# Design review: a nanobody against an HxlR family regulator

The starting design is a 125-residue nanobody that sets its CDR3 loop against a mostly helical patch of the target, an HxlR family transcriptional regulator from Bacteria candidate phyla.

Target sequence: MKKNKCPLQEFCNELGGKWNLVILWHLTEEQTGFNDLKKTIGPISAKVLSEKLKSLKKNRLITRKTLRGNPPHVKYELTKKGQSLLPIIKILHDWGDKNL

Starting design: QVQLVESGGGSVQAGGSLRLSCVASGDTSSLKVLGWFRQAPGKEREGVAALTSDQRSTYYADSVKGRFTVSLDNAKNTVYLQMNSLKPEDTALYYCAAVGNSIKPQYLPLLIDYWGQGTQVTVSA

Modelled complex:
Amino acid sequence: MKKNKCPLQEFCNELGGKWNLVILWHLTEEQTGFNDLKKTIGPISAKVLSEKLKSLKKNRLITRKTLRGNPPHVKYELTKKGQSLLPIIKILHDWGDKNL
Amino acid sequence: QVQLVESGGGSVQAGGSLRLSCVASGDTSSLKVLGWFRQAPGKEREGVAALTSDQRSTYYADSVKGRFTVSLDNAKNTVYLQMNSLKPEDTALYYCAAVGNSIKPQYLPLLIDYWGQGTQVTVSA
Repeated sequence: MKKNKCPLQEFCNELGGKWNLVILWHLTEEQTGFNDLKKTIGPISAKVLSEKLKSLKKNRLITRKTLRGNPPHVKYELTKKGQSLLPIIKILHDWGDKNL
Repeated sequence: QVQLVESGGGSVQAGGSLRLSCVASGDTSSLKVLGWFRQAPGKEREGVAALTSDQRSTYYADSVKGRFTVSLDNAKNTVYLQMNSLKPEDTALYYCAAVGNSIKPQYLPLLIDYWGQGTQVTVSA
């Protein structure tokens, strides 16, 4: 038996929390790893950011790359699927800027 | 509050070169990423090249890497697209584009605040 689902409800279930779209938006900015990303976002805890990044990776919206160096560091990038959300996030951002 | 005006388009034979210019005016200090799009007849508009206003990061579409170079002259508020080794498939209307957010230039094609009117490039075989 196939589940009946509203695609917007599914979107909200997967991406509706406080931080998911905000994280994806800030991943479009230059950052030098987890701590810089956390600083840029602001009031998010390290635990919540880590949990959200793992979830976004599981949903194939981002990739996590360990870059060689001394010390090694992590880089997060948007996948093609994640990038397909950027126009939508931009619309939400601009609507929020104008109306809120 | 920002206007973008392109120039430098024209007709050229395959293998030739053109240099496009885009002059920005208005509140240009707010611009963080600038670049070029193109739209061929019957196709969707696509990103071509972009760079950050501090010129530390650039993006090129795979189809133009090694042939096109994007650059910025901050003193003239002008972004350039140097197009070398032109092919007939490069024929398109070329648009200047910009955004006021500090983003990686590879995301400019998805996050546009300002568009120019376009300048035509025609490459004959």

Numbering runs sequentially along each chain, without an antibody scheme. All structures and outcomes here come from computation, not experiment.

The binder's Y107, L110 and L111 cover a surface formed by the target's W25, T28, L78, Q83, L86 and K90. Earlier in the loop, N101 rests on target W25, I103 rests on target T28, and K104 hydrogen-bonds to T28, backbone to backbone. Binder D113 forms a salt bridge with target K90. Each step makes one CDR3 replacement in the best design so far.

## 1. D to N at position 113

In silico, D to N at position 113 should lower affinity for the target. D113 pairs with target K90 but lies near the negative target D94. Asparagine removes both attraction and repulsion, and the variant cannot be placed reliably, which suggests that the attraction matters more. D113 stays.

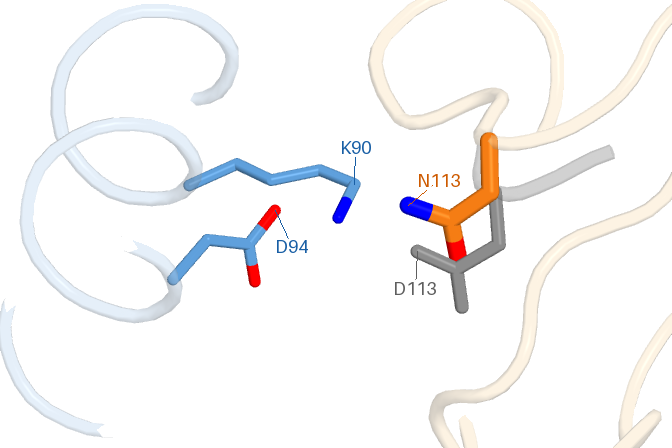
D (gray) to N (orange) at position 113, with target K90 and D94 in blue. Dashes in these pictures mark polar contacts in a single prediction; a bond that most other predictions lack is treated as absent in the text.

## 2. L to Q at position 111

Think of L to Q at position 111 as a predicted downgrade to binding. Leucine nestles among target W25, T28, L86 and K90, whereas glutamine yields no dependable binding mode. A polar amide probably suits this largely nonpolar contact poorly, and it is dropped.

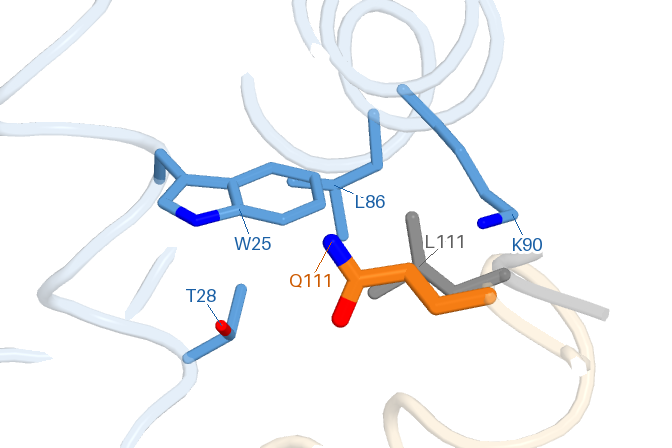
L to Q at position 111, with target W25, T28, L86 and K90.

## 3. Y to R at position 107

For Y to R at position 107, the predicted call is reduced binding. Tyrosine lies across target T28, L78, Q83 and L86, and with arginine the binder's placement becomes uncertain. A flexible, charged chain likely cannot cover the surface as a flat ring does. Y107 stays.

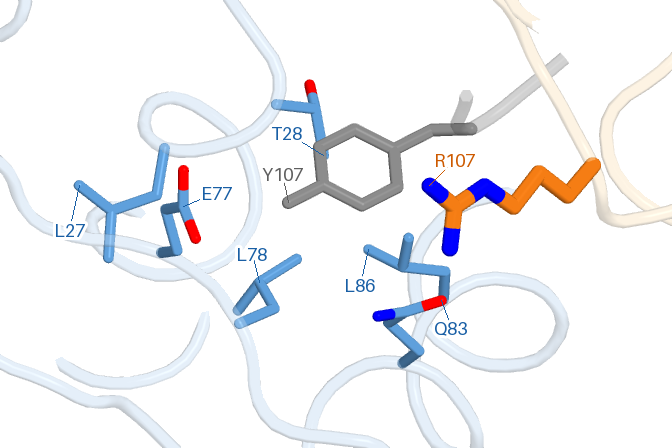
Y to R at position 107, overlaid on the earlier pose, with target T28, L78, Q83 and L86.

## 4. L to W at position 110

Given L to W at position 110, the model expects improved binding. Leucine contacts target Q83 and L86. Tryptophan keeps both, extends to target S84 and P87, and hydrogen-bonds to Q83. The gain plausibly comes from the indole, which combines a broad face with a hydrogen-bond donor. W110 is carried forward.

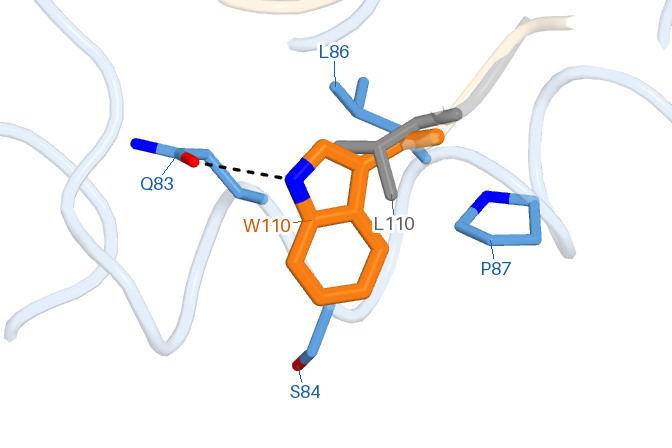
L to W at position 110, with target Q83, S84, L86 and P87.

## 5. I to N at position 103

In silico, I to N at position 103 should lower affinity sharply. Isoleucine leans on target T28, while the asparagine variant has no trustworthy docked position. Nonpolar bulk here may help seat the neighboring backbone bond from binder K104. I103 stays.

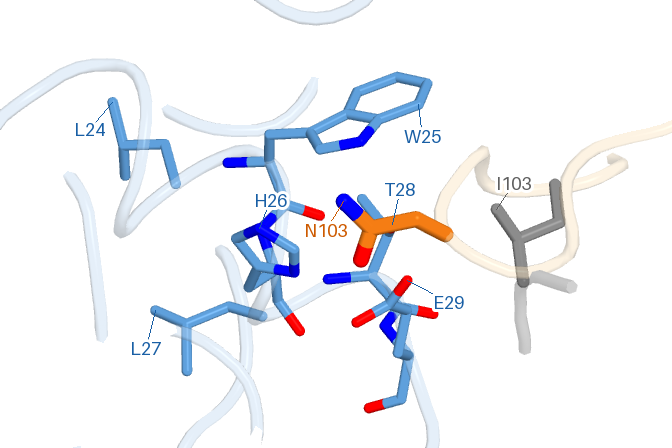
I to N at position 103, overlaid on the earlier pose, with target L24 through E29.

## 6. S to Y at position 102

Think of S to Y at position 102 as roughly neutral for predicted binding. Serine only grazes target T28 and E29, and tyrosine merely brushes these and E30. The position appears too peripheral for a ring to find useful packing, and S102 remains.

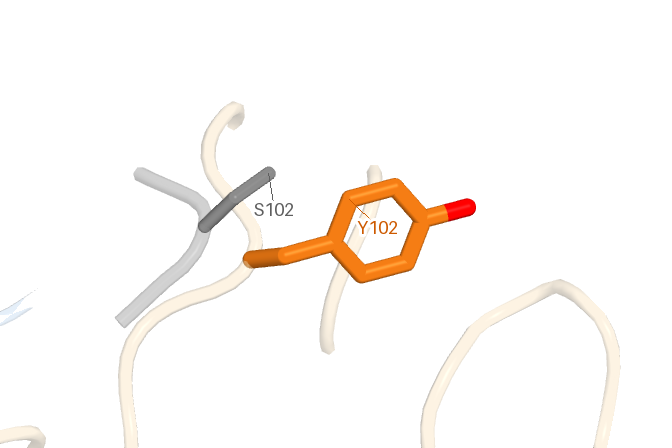
S to Y at position 102, with no target residue near enough to draw.

## 7. Y to I at position 107

For Y to I at position 107, the predicted call is greatly reduced binding. In the best design so far, tyrosine supplements its packing with a hydrogen bond to the backbone of target L78. Isoleucine leaves the complex poorly defined, so hydrophobicity seems insufficient without tyrosine's reach or hydroxyl. Y107 is retained.

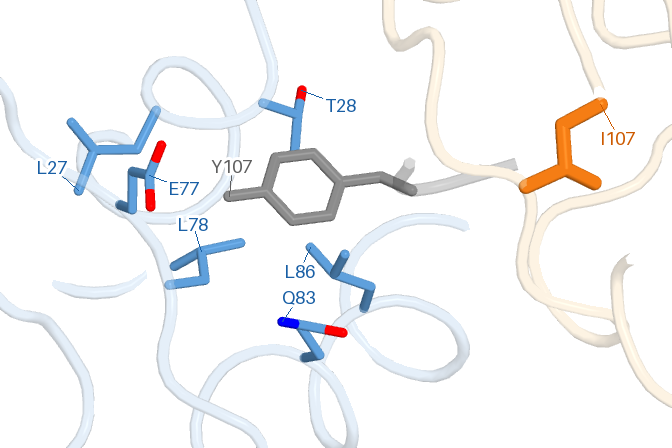
Y to I at position 107, overlaid on the earlier pose, with target T28, L78, Q83 and L86.

## 8. I to L at position 112

Given I to L at position 112, the model expects improved binding. Both isomers make only glancing contact with target K90, so the contacts do not explain the gain. L112 is carried forward alongside W110.

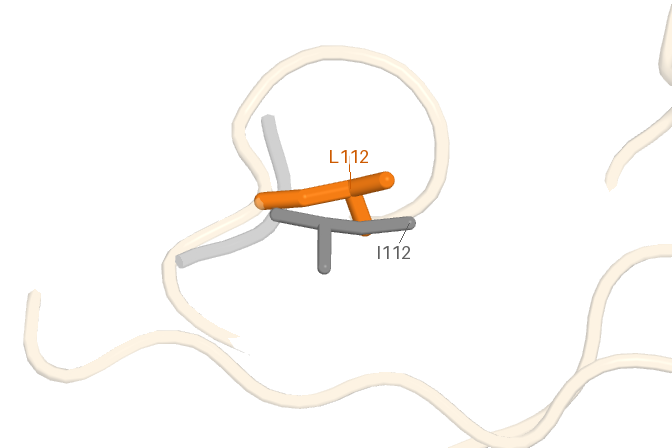
I to L at position 112, with no target residue near enough to draw.

## 9. Y to S at position 107

In silico, Y to S at position 107 should weaken affinity greatly. Tyrosine spans target T28, Q83 and L86 and bonds to the backbone of target L78, but serine gives no reliable arrangement. A hydroxyl apparently does little without a ring to extend it and fill the space. Y107 stays.

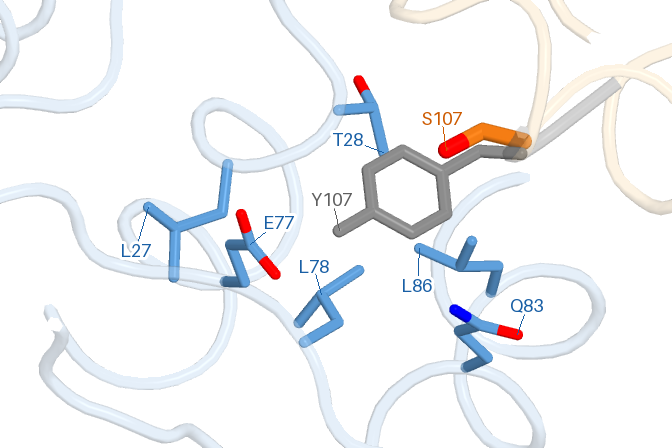
Y to S at position 107, with target T28, L78, Q83 and L86.

## 10. D to R at position 113

Think of D to R at position 113 as a large downgrade to predicted binding. The salt-bridge partner of target K90 becomes a positive charge, and the binder's position is no longer well determined. Repulsion from the lysine is a likely contributor. D113 is kept.

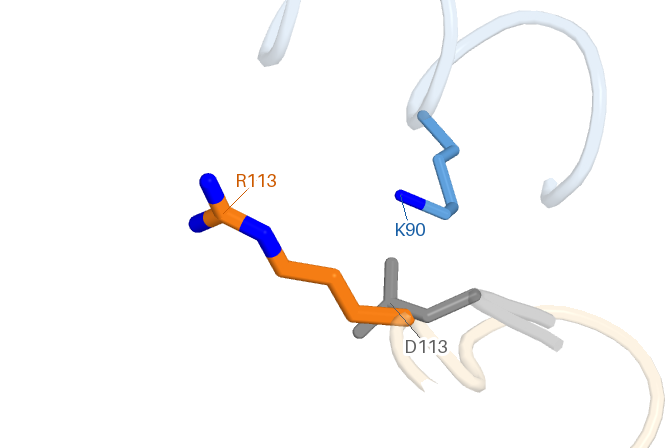
D to R at position 113, with target K90.

## 11. I to V at position 103

For I to V at position 103, the predicted call is much weaker binding. Isoleucine sits against target T28, whereas valine, one carbon smaller, hardly reaches it. Such a loss from a conservative replacement suggests that length matters here as well as nonpolar character. I103 stays.

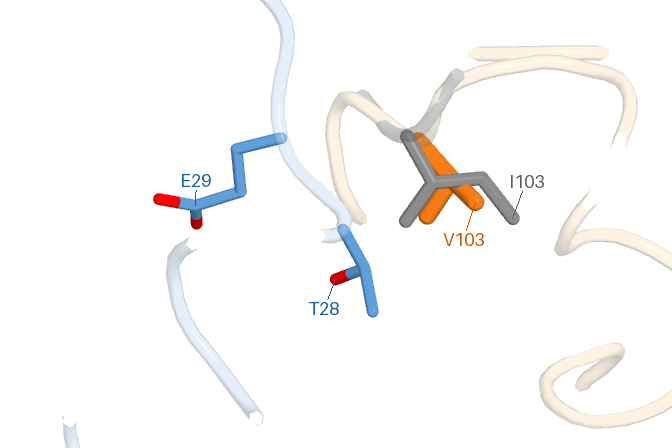
I to V at position 103, with target T28 and E29.

## 12. L to F at position 111

Given L to F at position 111, the model expects diminished binding. Phenylalanine meets target W25, T28, L86 and K90, as leucine does, and binder W110 even regains contact with target S84. The contacts leave the loss unexplained, though the ring may be too bulky for the site. It is not adopted.

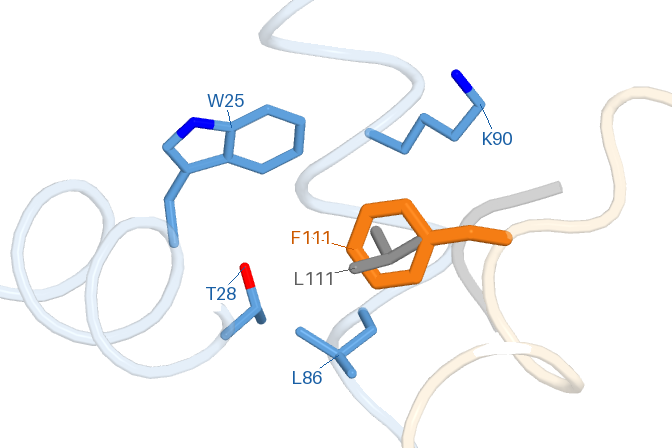
L to F at position 111, with target W25, T28, L86 and K90.

## 13. S to R at position 102

In silico, S to R at position 102 should leave affinity about the same. Serine skims target E29, and arginine skims target T28, E29 and E30 without forming a salt bridge. Being near acidic residues seems insufficient to make a positive charge useful. S102 remains.

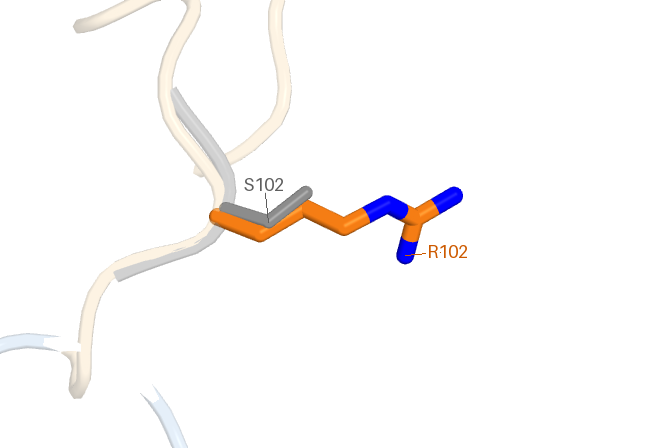
S to R at position 102, with no target residue near enough to draw.

## 14. L to I at position 111

Think of L to I at position 111 as a predicted upgrade to binding. Both side chains lie against target W25, T28, L86 and K90, so the contacts alone do not account for the gain. Isoleucine branches closer to the backbone and may fit the same nonpolar volume more snugly. I111 joins W110 and L112 in the best design so far.

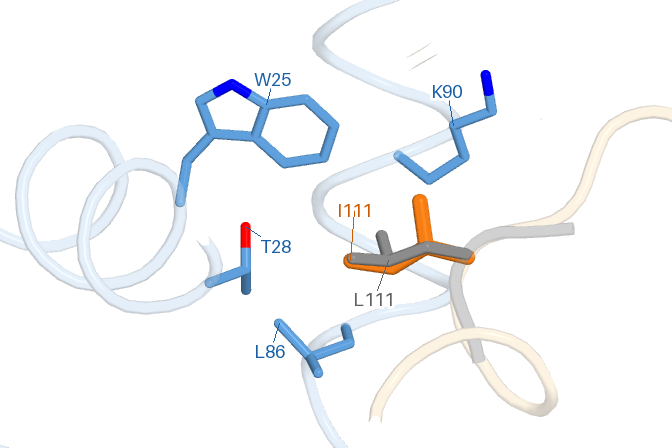
L to I at position 111, with target W25, T28, L86 and K90.

## 15. N to W at position 101

For N to W at position 101, the predicted call is reduced binding. Asparagine rests on target W25 and by now also hydrogen-bonds to target K90. Tryptophan trades both for contact with target H93, probably because it is too large for the original spot. N101 stays.

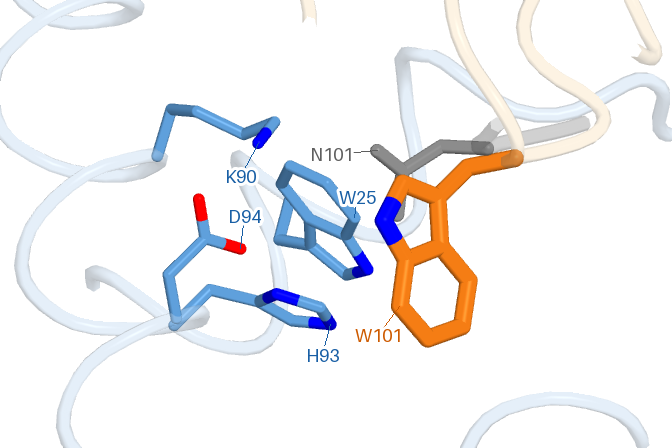
N to W at position 101, with target W25, K90, H93 and D94.

## 16. D to G at position 113

Given D to G at position 113, the model expects greatly diminished binding. Glycine makes no lasting contact with the target, so the salt bridge to target K90 disappears, and binder N101 also loses its hydrogen bond to that lysine. The aspartate may therefore hold K90 in place for N101. D113 is retained.

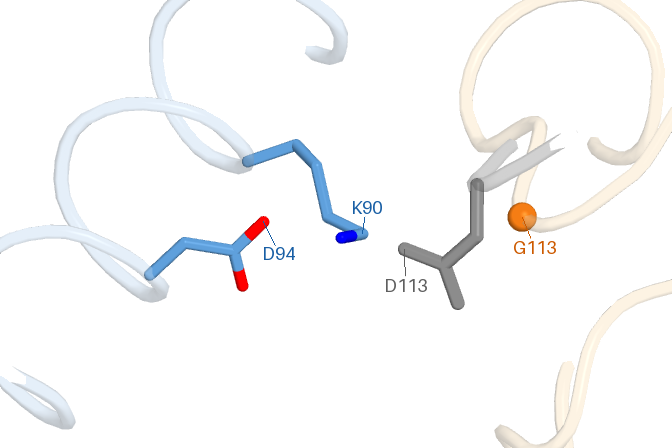
D to G at position 113, with target K90 and D94.

## 17. D to A at position 113

In silico, D to A at position 113 should lower affinity steeply. Alanine cannot pair with target K90, and no convincing complex emerges. Since amide, basic and small replacements all fare worse, the negative charge is the likeliest requirement. D113 stays.

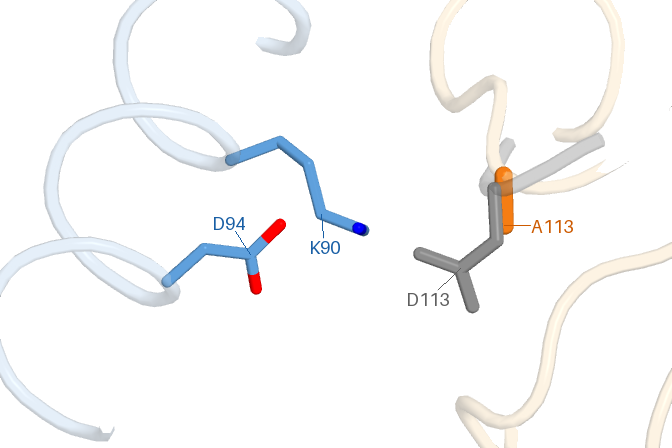
D to A at position 113, with target K90 and D94.

## 18. K to R at position 104

Think of K to R at position 104 as roughly neutral for predicted binding. Arginine keeps lysine's backbone bond to target T28 and its packing along T28, E29 and E30. It adds hydrogen bonds to the backbones of target L27, E29 and Y76, plus a salt bridge to target E77, which also gains a hydrogen bond from binder Y107.

The nearby positive charge of target K75, or the cost of stripping water from polar groups, may offset these additions. K104 remains.

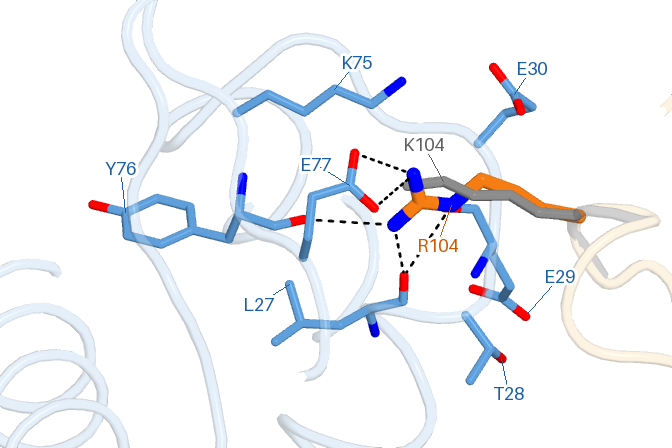
K to R at position 104, with target L27 through E30, K75, Y76 and E77.

## The final design

The best design overall carries L to W at position 110, L to I at position 111 and I to L at position 112. It is predicted to bind far better than the start, with moderate confidence in the modelled interface.

Final sequence: QVQLVESGGGSVQAGGSLRLSCVASGDTSSLKVLGWFRQAPGKEREGVAALTSDQRSTYYADSVKGRFTVSLDNAKNTVYLQMNSLKPEDTALYYCAAVGNSIKPQYLPWILDYWGQGTQVTVSA

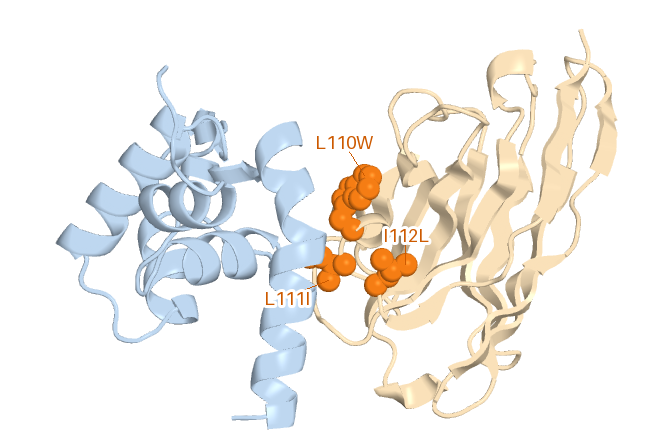
The final complex, with the target pale blue, the binder pale orange and the replaced side chains as orange spheres.

## What this target wants from a binder

The predictions favor a CDR3 that covers the surface around target T28 and L86 with tyrosine at 107, tryptophan at 110 and a medium-sized aliphatic residue at 111, where isoleucine does best of those tried. They also favor polar anchors: aspartate at 113 and asparagine at 101 for target K90, and a backbone bond to target T28 from lysine or arginine at 104.

Isoleucine is strongly preferred at binder position 103, although it is not among the final design's main contacts. Leucine is preferred at 112 for unclear reasons, and 102 accepts tyrosine or arginine without clear benefit.

The predictions argue against removing the charge at 113, giving up the tyrosine at 107, making 103 shorter or polar, putting glutamine or phenylalanine at 111, or putting tryptophan at 101.